Student: What surface of the target does the binder cover?

Tutor: The target is a DUF1818 family protein from unclassified Synechococcaceae, possibly just one domain of it. The site runs from a helix through a short loop into a beta strand. All structures and outcomes here are computed, and none is measured.

Student: The target sequence is MSPESQAQSAALKQGSGWRVGYRPARIFPALVGSDRWGAELTDSEWQAFVQGLNSLEQGMREAETHLMQGESITLEHTTDELTLTATGDPSCYQLFLQLHTGRRVEGGWDPESVLPLMQAVKALIRAG

The starting binder, a nanobody numbered sequentially along its chain, is EVQLVESGGGLVQAGGSLRLSCVASGIKVEDQQLAWYRQPPGNERDWVATIRDHLTIIADSVKGRFTVSRDNAKNTLYLQMNSLEPEDTATYYCWDKQNDIWGQGTLVTVSS

Folding the sequences together gives this model.
Amino acid sequence: MSPESQAQSAALKQGSGWRVGYRPARIFPALVGSDRWGAELTDSEWQAFVQGLNSLEQGMREAETHLMQGESITLEHTTDELTLTATGDPSCYQLFLQLHTGRRVEGGWDPESVLPLMQAVKALIRAG
Amino acid sequence: EVQLVESGGGLVQAGGSLRLSCVASGIKVEDQQLAWYRQPPGNERDWVATIRDHLTIIADSVKGRFTVSRDNAKNTLYLQMNSLEPEDTATYYCWDKQNDIWGQGTLVTVSS
Repeated sequence: MSPESQAQSAALKQGSGWRVGYRPARIFPALVGSDRWGAELTDSEWQAFVQGLNSLEQGMREAETHLMQGESITLEHTTDELTLTATGDPSCYQLFLQLHTGRRVEGGWDPESVLPLMQAVKALIRAG
Repeated sequence: EVQLVESGGGLVQAGGSLRLSCVASGIKVEDQQLAWYRQPPGNERDWVATIRDHLTIIADSVKGRFTVSRDNAKNTLYLQMNSLEPEDTATYYCWDKQNDIWGQGTLVTVSS
């Protein structure tokens, strides 16, 4: 196994209030979290997390056409493995993660961290 | 033929709980965007909650008190209503967005 195949996944990405990393071929290939907390995810949990972010982003975009400016809304994306909750308005919302597996990790991201987090996740998926 | 049938309404005292059901036929609830609306007496129909795929959306006025869910095996949409208040008094309807089909409604009356 070459060093390049061990390092082909994107490195840990991080910014103010958020961090995310993915390294394939591990039991817990993914790390998500903030400055103060982190959770290692199985590949199944990671896929659910990615799906959840996409679902909430789309849901907020759809809600924007029906909301008055400044109205707050709560969206939940729920699978057997996790719940992701977005609270706020389409331009400024926080996220909260709840793992339903035996580890039962919970943690949130402040609104200013959400867009950079989502961009980092998209970059990790494209790097493969 | 697509049909939605609500049930579970009734008279309840303030602070109480009710669970409404919307049984669907002619569709699978997991494939649809379904919603709960309510019409208070003498007022227009207001949106309450929506569910599609893994996403649920709750109106801010009932956040923390109402929960939408479904049971795919029973082909049923639910609205769990807790901490009911007199202003929750309304006829509650379920709606299938794709087919633009409404149920007949179920009346909820919350007394003080």

What happens with K28L and D31E in the binder's CDR1?

Tutor: The model cannot reliably place the starting nanobody, so neither old residue has a known partner. The variant scores about level with it and is just as hard to place. The start remains the parent, the running best on which each variant is built.

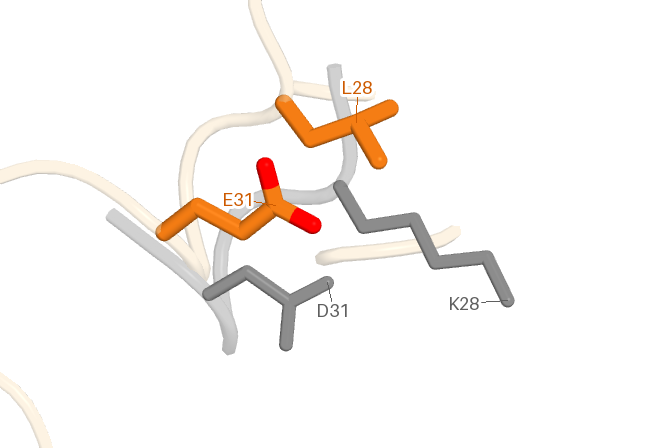
K28L and D31E, with no target residue near enough to draw; close-ups show old side chains in gray, new ones in orange and target residues in blue. These views use one predicted model apiece and draw its polar contacts as dashes; only those that persist from model to model count as bonds in the text.

Student: What about Q33T in CDR1 with A59T in CDR2?

Tutor: Again, there are no dependable contacts to begin with. The pair is predicted to boost binding and becomes the parent. Binder T59 grazes target S72 in the loop, while T33 has no consistent partner. Such light contact hardly explains the gain, and either mutation could be responsible.

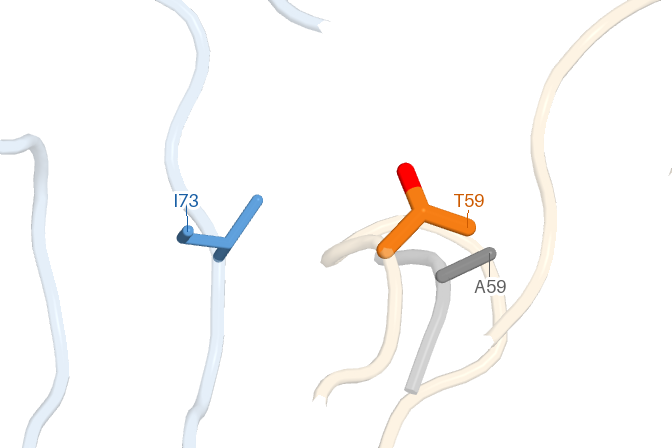
A59T beside target I73.

Student: And L55I with I57A?

Tutor: Both CDR2 residues rest against L75 on the target's strand. This variant is a poorer predicted binder, with no reliable placement. Alanine removes hydrophobic bulk and isoleucine branches closer to the backbone than leucine, so either might loosen the fit around L75.

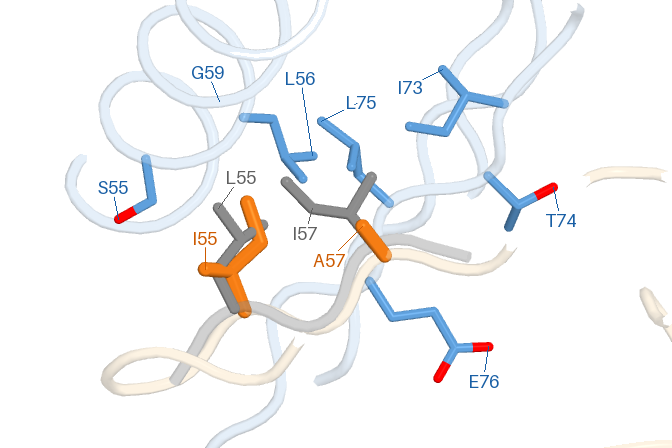
L55I and I57A near target I73, T74, L75 and E76.

Student: How does H54L with I57N fare?

Tutor: Binder H54 lies against target H77 and T79 and hydrogen-bonds to the backbone of T78, while I57 meets target L75. The variant scores far below the parent, and its position becomes uncertain. Polar asparagine probably makes a poor neighbor for L75, though losing the histidine ring could also matter.

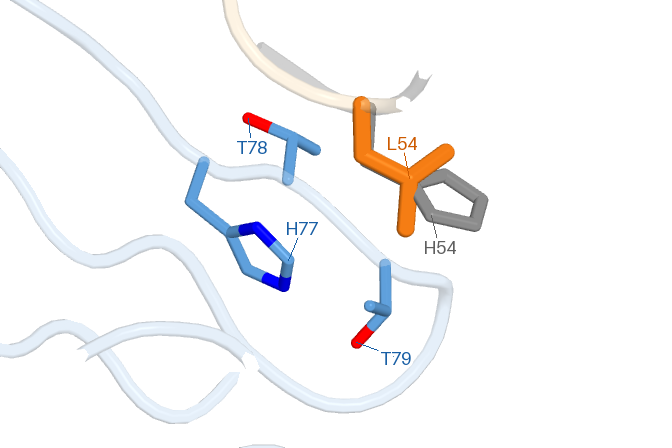
H54L beside target H77, T78 and T79.

Student: What if both stay hydrophobic, as in L55V and I57L?

Tutor: These again replace the two residues on target L75. By the model, the variant is much less likely to bind, and no clear arrangement emerges. Hydrophobicity alone seems insufficient; length and branching probably count too.

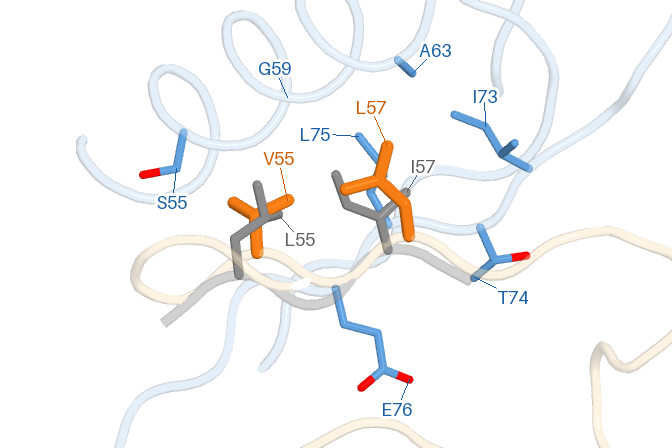
L55V and I57L near target G59, A63, I73 and L75.

Student: What do Q32H and T50A do?

Tutor: Binder Q32 in CDR1 has no regular partner, and T50 in CDR2 only brushes H66 on the target's helix. The variant is far superior by the score and takes over as parent. Neither new residue holds a contact, but framework D60 now hydrogen-bonds to target S72 and T74 and leans on I73. The benefit looks indirect, perhaps a smaller residue at 50 letting the nanobody settle, though Q32H may contribute.

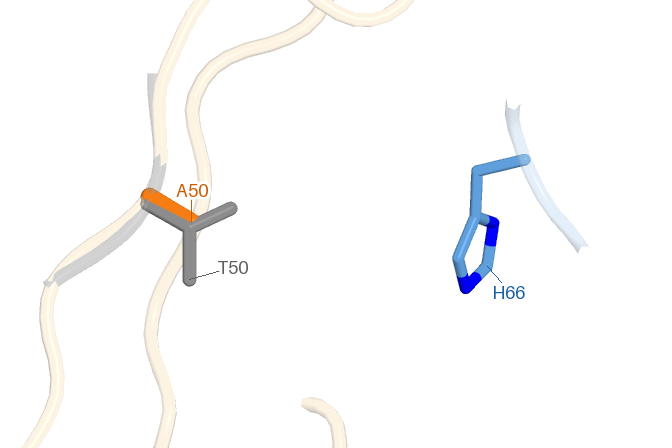
T50A beside target H66.

Student: What about H54N and T56A?

Tutor: Binder H54 sits by target H77, T78 and T79, and T56 pairs its backbone with target E76. Together the mutations are predicted to diminish binding sharply. Both positions keep their backbone bonds, but N54 misses T79, and binder D60 loses its backbone bond to target S72. Threonine favors extended strands more than alanine does, so the pairing may be less stable.

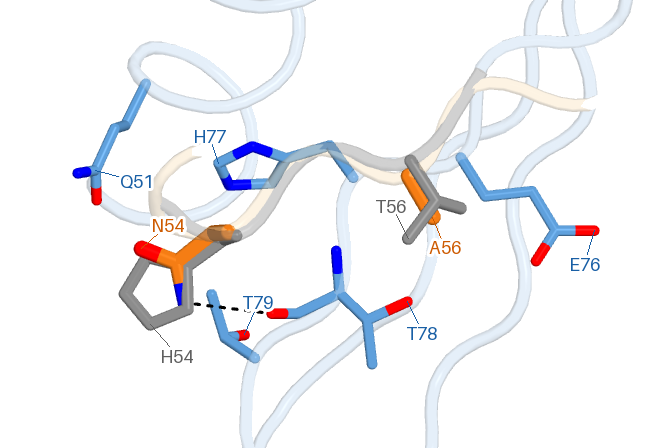
H54N and T56A along target E76, H77, T78 and T79.

Student: And two glycines, H54G and I58G?

Tutor: Binder H54 and I58 pair backbone to backbone with target T78 and T74, so CDR2 runs alongside the target's strand. This is a much poorer predicted binder, which the model cannot place. Glycine can form the same bonds, but its flexibility probably makes the strand costlier to hold in shape.

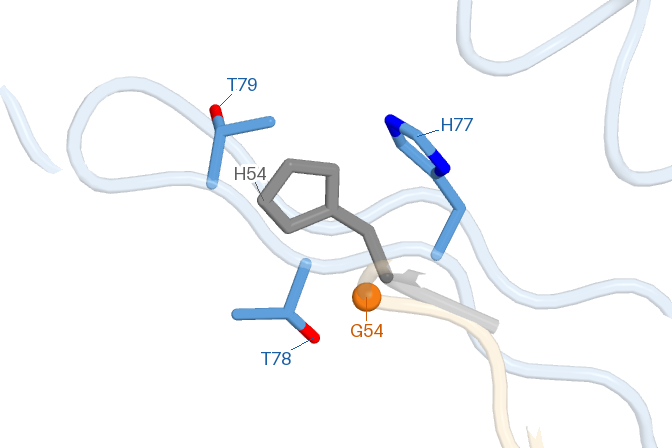
H54G beside target H77, T78 and T79.

Student: What comes of restoring two starting residues, with A50T and T59A?

Tutor: Binder A50 has no lasting contact, and T59 skims target E71, S72 and I73. The variant scores well below the parent and loses its defined position. At least one of A50 and T59 seems to matter more than those faint contacts suggest.

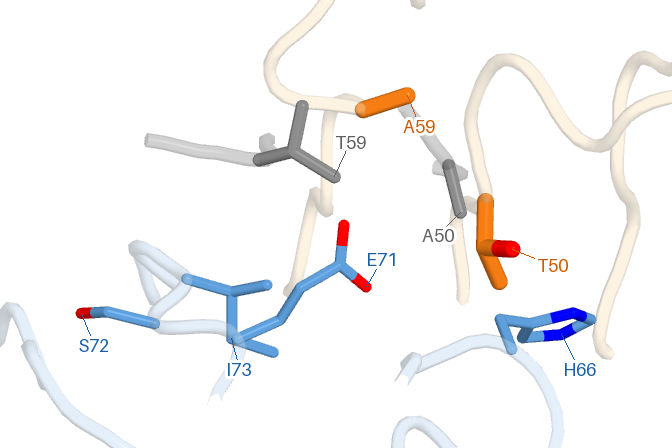
T59A and A50T near target H66, E71, S72 and I73.

Student: Suppose T59A comes with T33E instead.

Tutor: Binder T33 has no consistent partner, and T59 again borders the target's loop. The result is far inferior by the score, with no trustworthy placement. Suspicion falls on the shared T59A, although the added charge at 33 could hurt too.

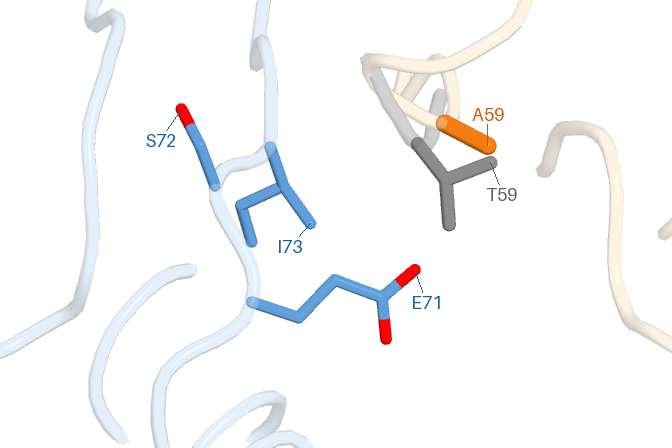
T59A beside target E71, S72 and I73.

Student: How about L55F with I57L?

Tutor: Both old side chains press on target L75. Predicted binding drops steeply, and the model finds no convincing arrangement. The phenyl ring may crowd the site, or leucine may fit badly at 57, since both variants carrying it fare poorly.

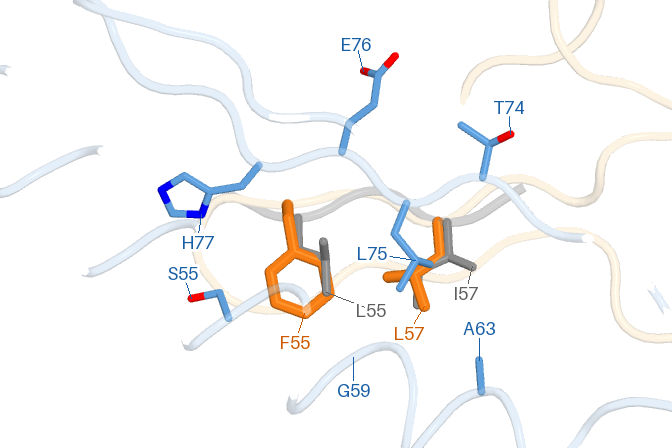
L55F and I57L near target G59, A63, L75 and H77.

Student: And H54N with I57M?

Tutor: Binder H54 contacts target H77, T78 and T79, and I57 touches target L75. This variant is more likely to bind, by the model, and is the new parent. N54 keeps just the backbone pairing with T78, while M57 spans L75 and L67 on the target's helix. Binder W95 in CDR3 also gains L67, framework Y37 hydrogen-bonds to the backbone of target H66, and T59 bonds to target E71. Long, flexible methionine plausibly links the strand and helix patches. H54N also appears in a much poorer variant, so its effect may depend on its companion.

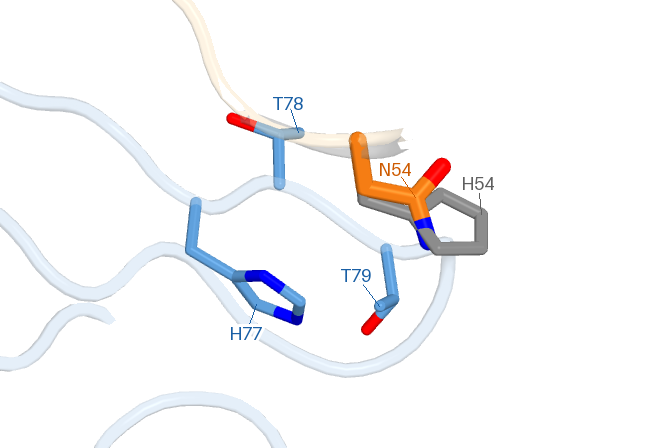
H54N beside target H77, T78 and T79.

Student: What follows from N54S and W95Y?

Tutor: Binder N54 pairs with target T78, and W95 covers target L67. The variant scores below the parent. S54 adds contact with target H77 and another bond to T78, but Y95 has no steady partner. Binder M57 loses L67, K97 slips off target H66, and Y37 bonds to H66 away from its backbone. The smaller ring probably weakens the hold on the helix.

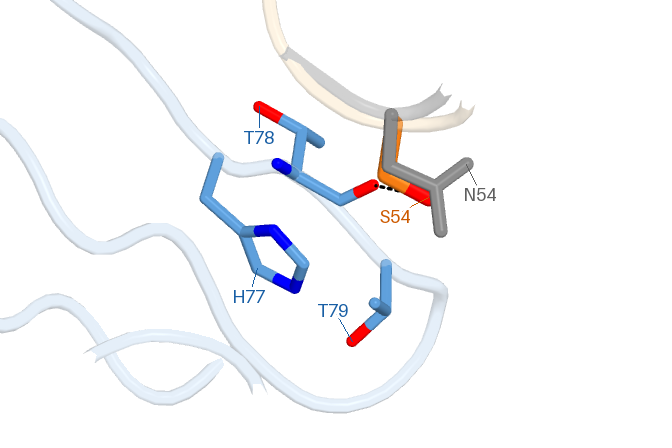
N54S beside target H77, T78 and T79.

Student: What about I58L with T59A?

Tutor: Binder I58 pairs with target T74, and T59 hydrogen-bonds to target E71. The variant is much less likely to bind, by the model. L58 keeps the pairing, but A59 merely grazes target S72. Binder Y37 loses its bond to the H66 backbone, and D60 loses target I73 and the T74 backbone. The missing hydroxyl is a likely cause, though T59A never appears alone.

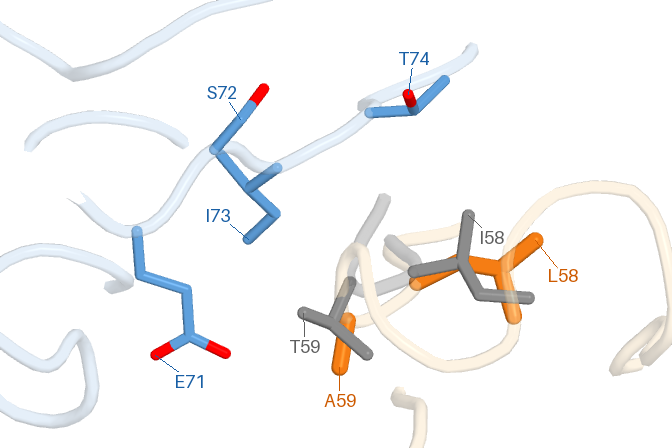
I58L and T59A near target E71, S72, I73 and T74.

Student: How do T56S and M57F compare?

Tutor: Binder T56 pairs with target E76, and M57 bridges target L67 and L75. This one is inferior by the score. S56 preserves the pairing, and F57 meets target G59, A63, I73 and L75 but misses L67. The bonds from binder Y37 to the H66 backbone and from T59 to E71 disappear. The rigid ring may shift the nanobody, or serine may support the strand less well.

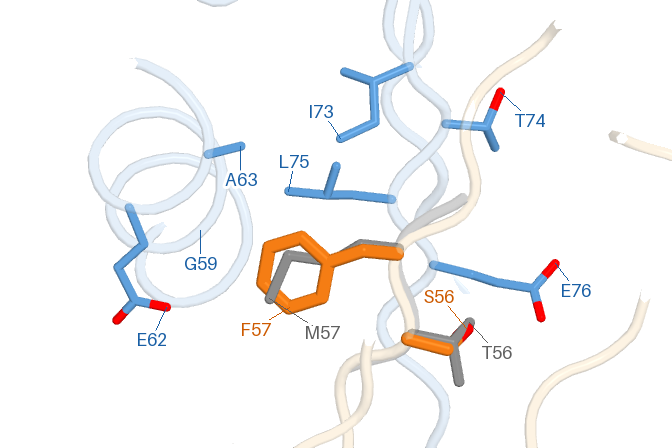
M57F and T56S near target G59, A63, I73, L75 and E76.

Student: And A50I with L55S?

Tutor: Binder A50 just reaches target L67, while L55 lies against target L75 and H77. The pair is predicted to diminish binding greatly, leaving the placement unresolved. Isoleucine may crowd the helix, and serine gives up hydrophobic cover on the strand.

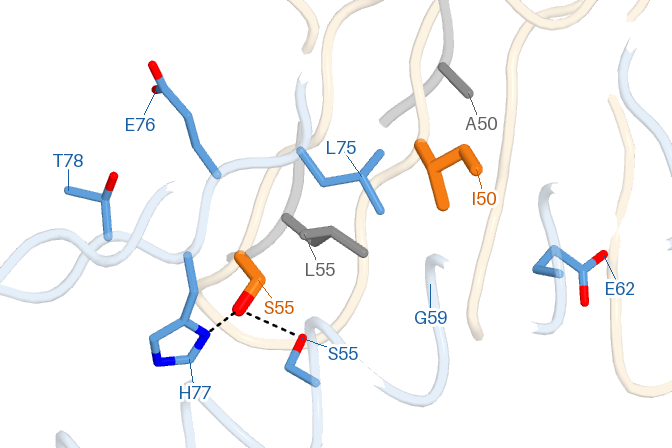
L55S and A50I, with target E62, L75, E76 and H77 among the residues drawn.

Student: What happens with N54K and M57Y?

Tutor: Binder N54 pairs with target T78, and M57 touches target L67 and L75. The variant is a far poorer predicted binder. K54 keeps the pairing and reaches target H77 and T79. Y57 meets target G59, A63 and L75 and hydrogen-bonds to E62. Like phenylalanine, it misses L67, which may outweigh the additions, although lysine could share the blame.

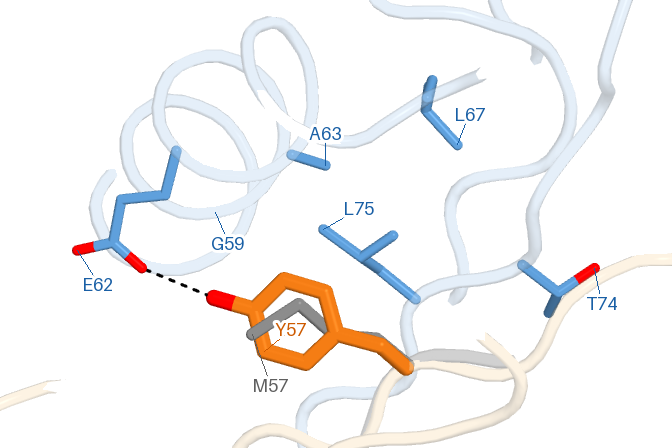
M57Y near target G59, E62, A63, L67 and L75.

Student: Which design comes out best overall?

Tutor: The one carrying Q32H, Q33T, T50A, H54N, I57M and A59T. It scores far above the start and has a confidently predicted interface: EVQLVESGGGLVQAGGSLRLSCVASGIKVEDHTLAWYRQPPGNERDWVAAIRDNLTMITDSVKGRFTVSRDNAKNTLYLQMNSLEPEDTATYYCWDKQNDIWGQGTLVTVSS

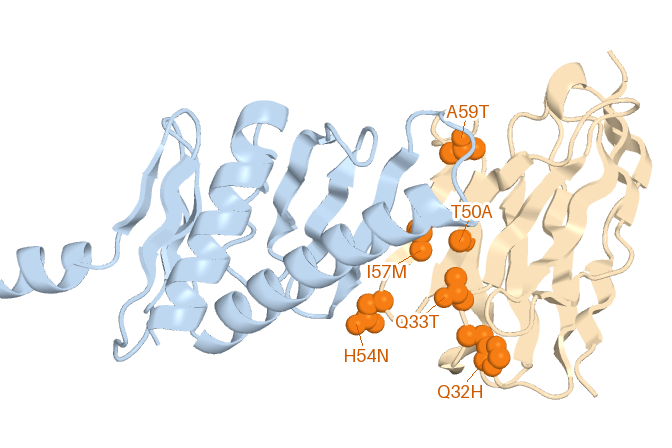
The final complex, with the target pale blue, the binder pale orange and side chains that differ from the start as orange spheres.

Student: So what does this target want from a binder?

Tutor: The predictions favor a CDR2 that pairs with the target's strand, joining binder positions 54, 56 and 58 to target T78, E76 and T74. Strand-friendly threonine at 56 and isoleucine at 58 suit this, and asparagine suffices at 54. The hydrophobic patch of target L67, I73 and L75 is best met by leucine at 55, flexible methionine at 57 and tryptophans at 47 and 95, with a small alanine at 50.

Polar groups hold the rim. Binder T59 bonds to target E71, D60 to S72 and T74, K63 to T74, and Y37 to the H66 backbone. Binder R52 and K97 form salt bridges with target E62, though no variant tests them.

Since mutations come in pairs, individual blame is tentative. Still, the predictions argue against glycines in the paired strand, replacing leucine 55, bulk at 50, small, polar or aromatic residues at 57, and giving up threonine 59 or tryptophan 95.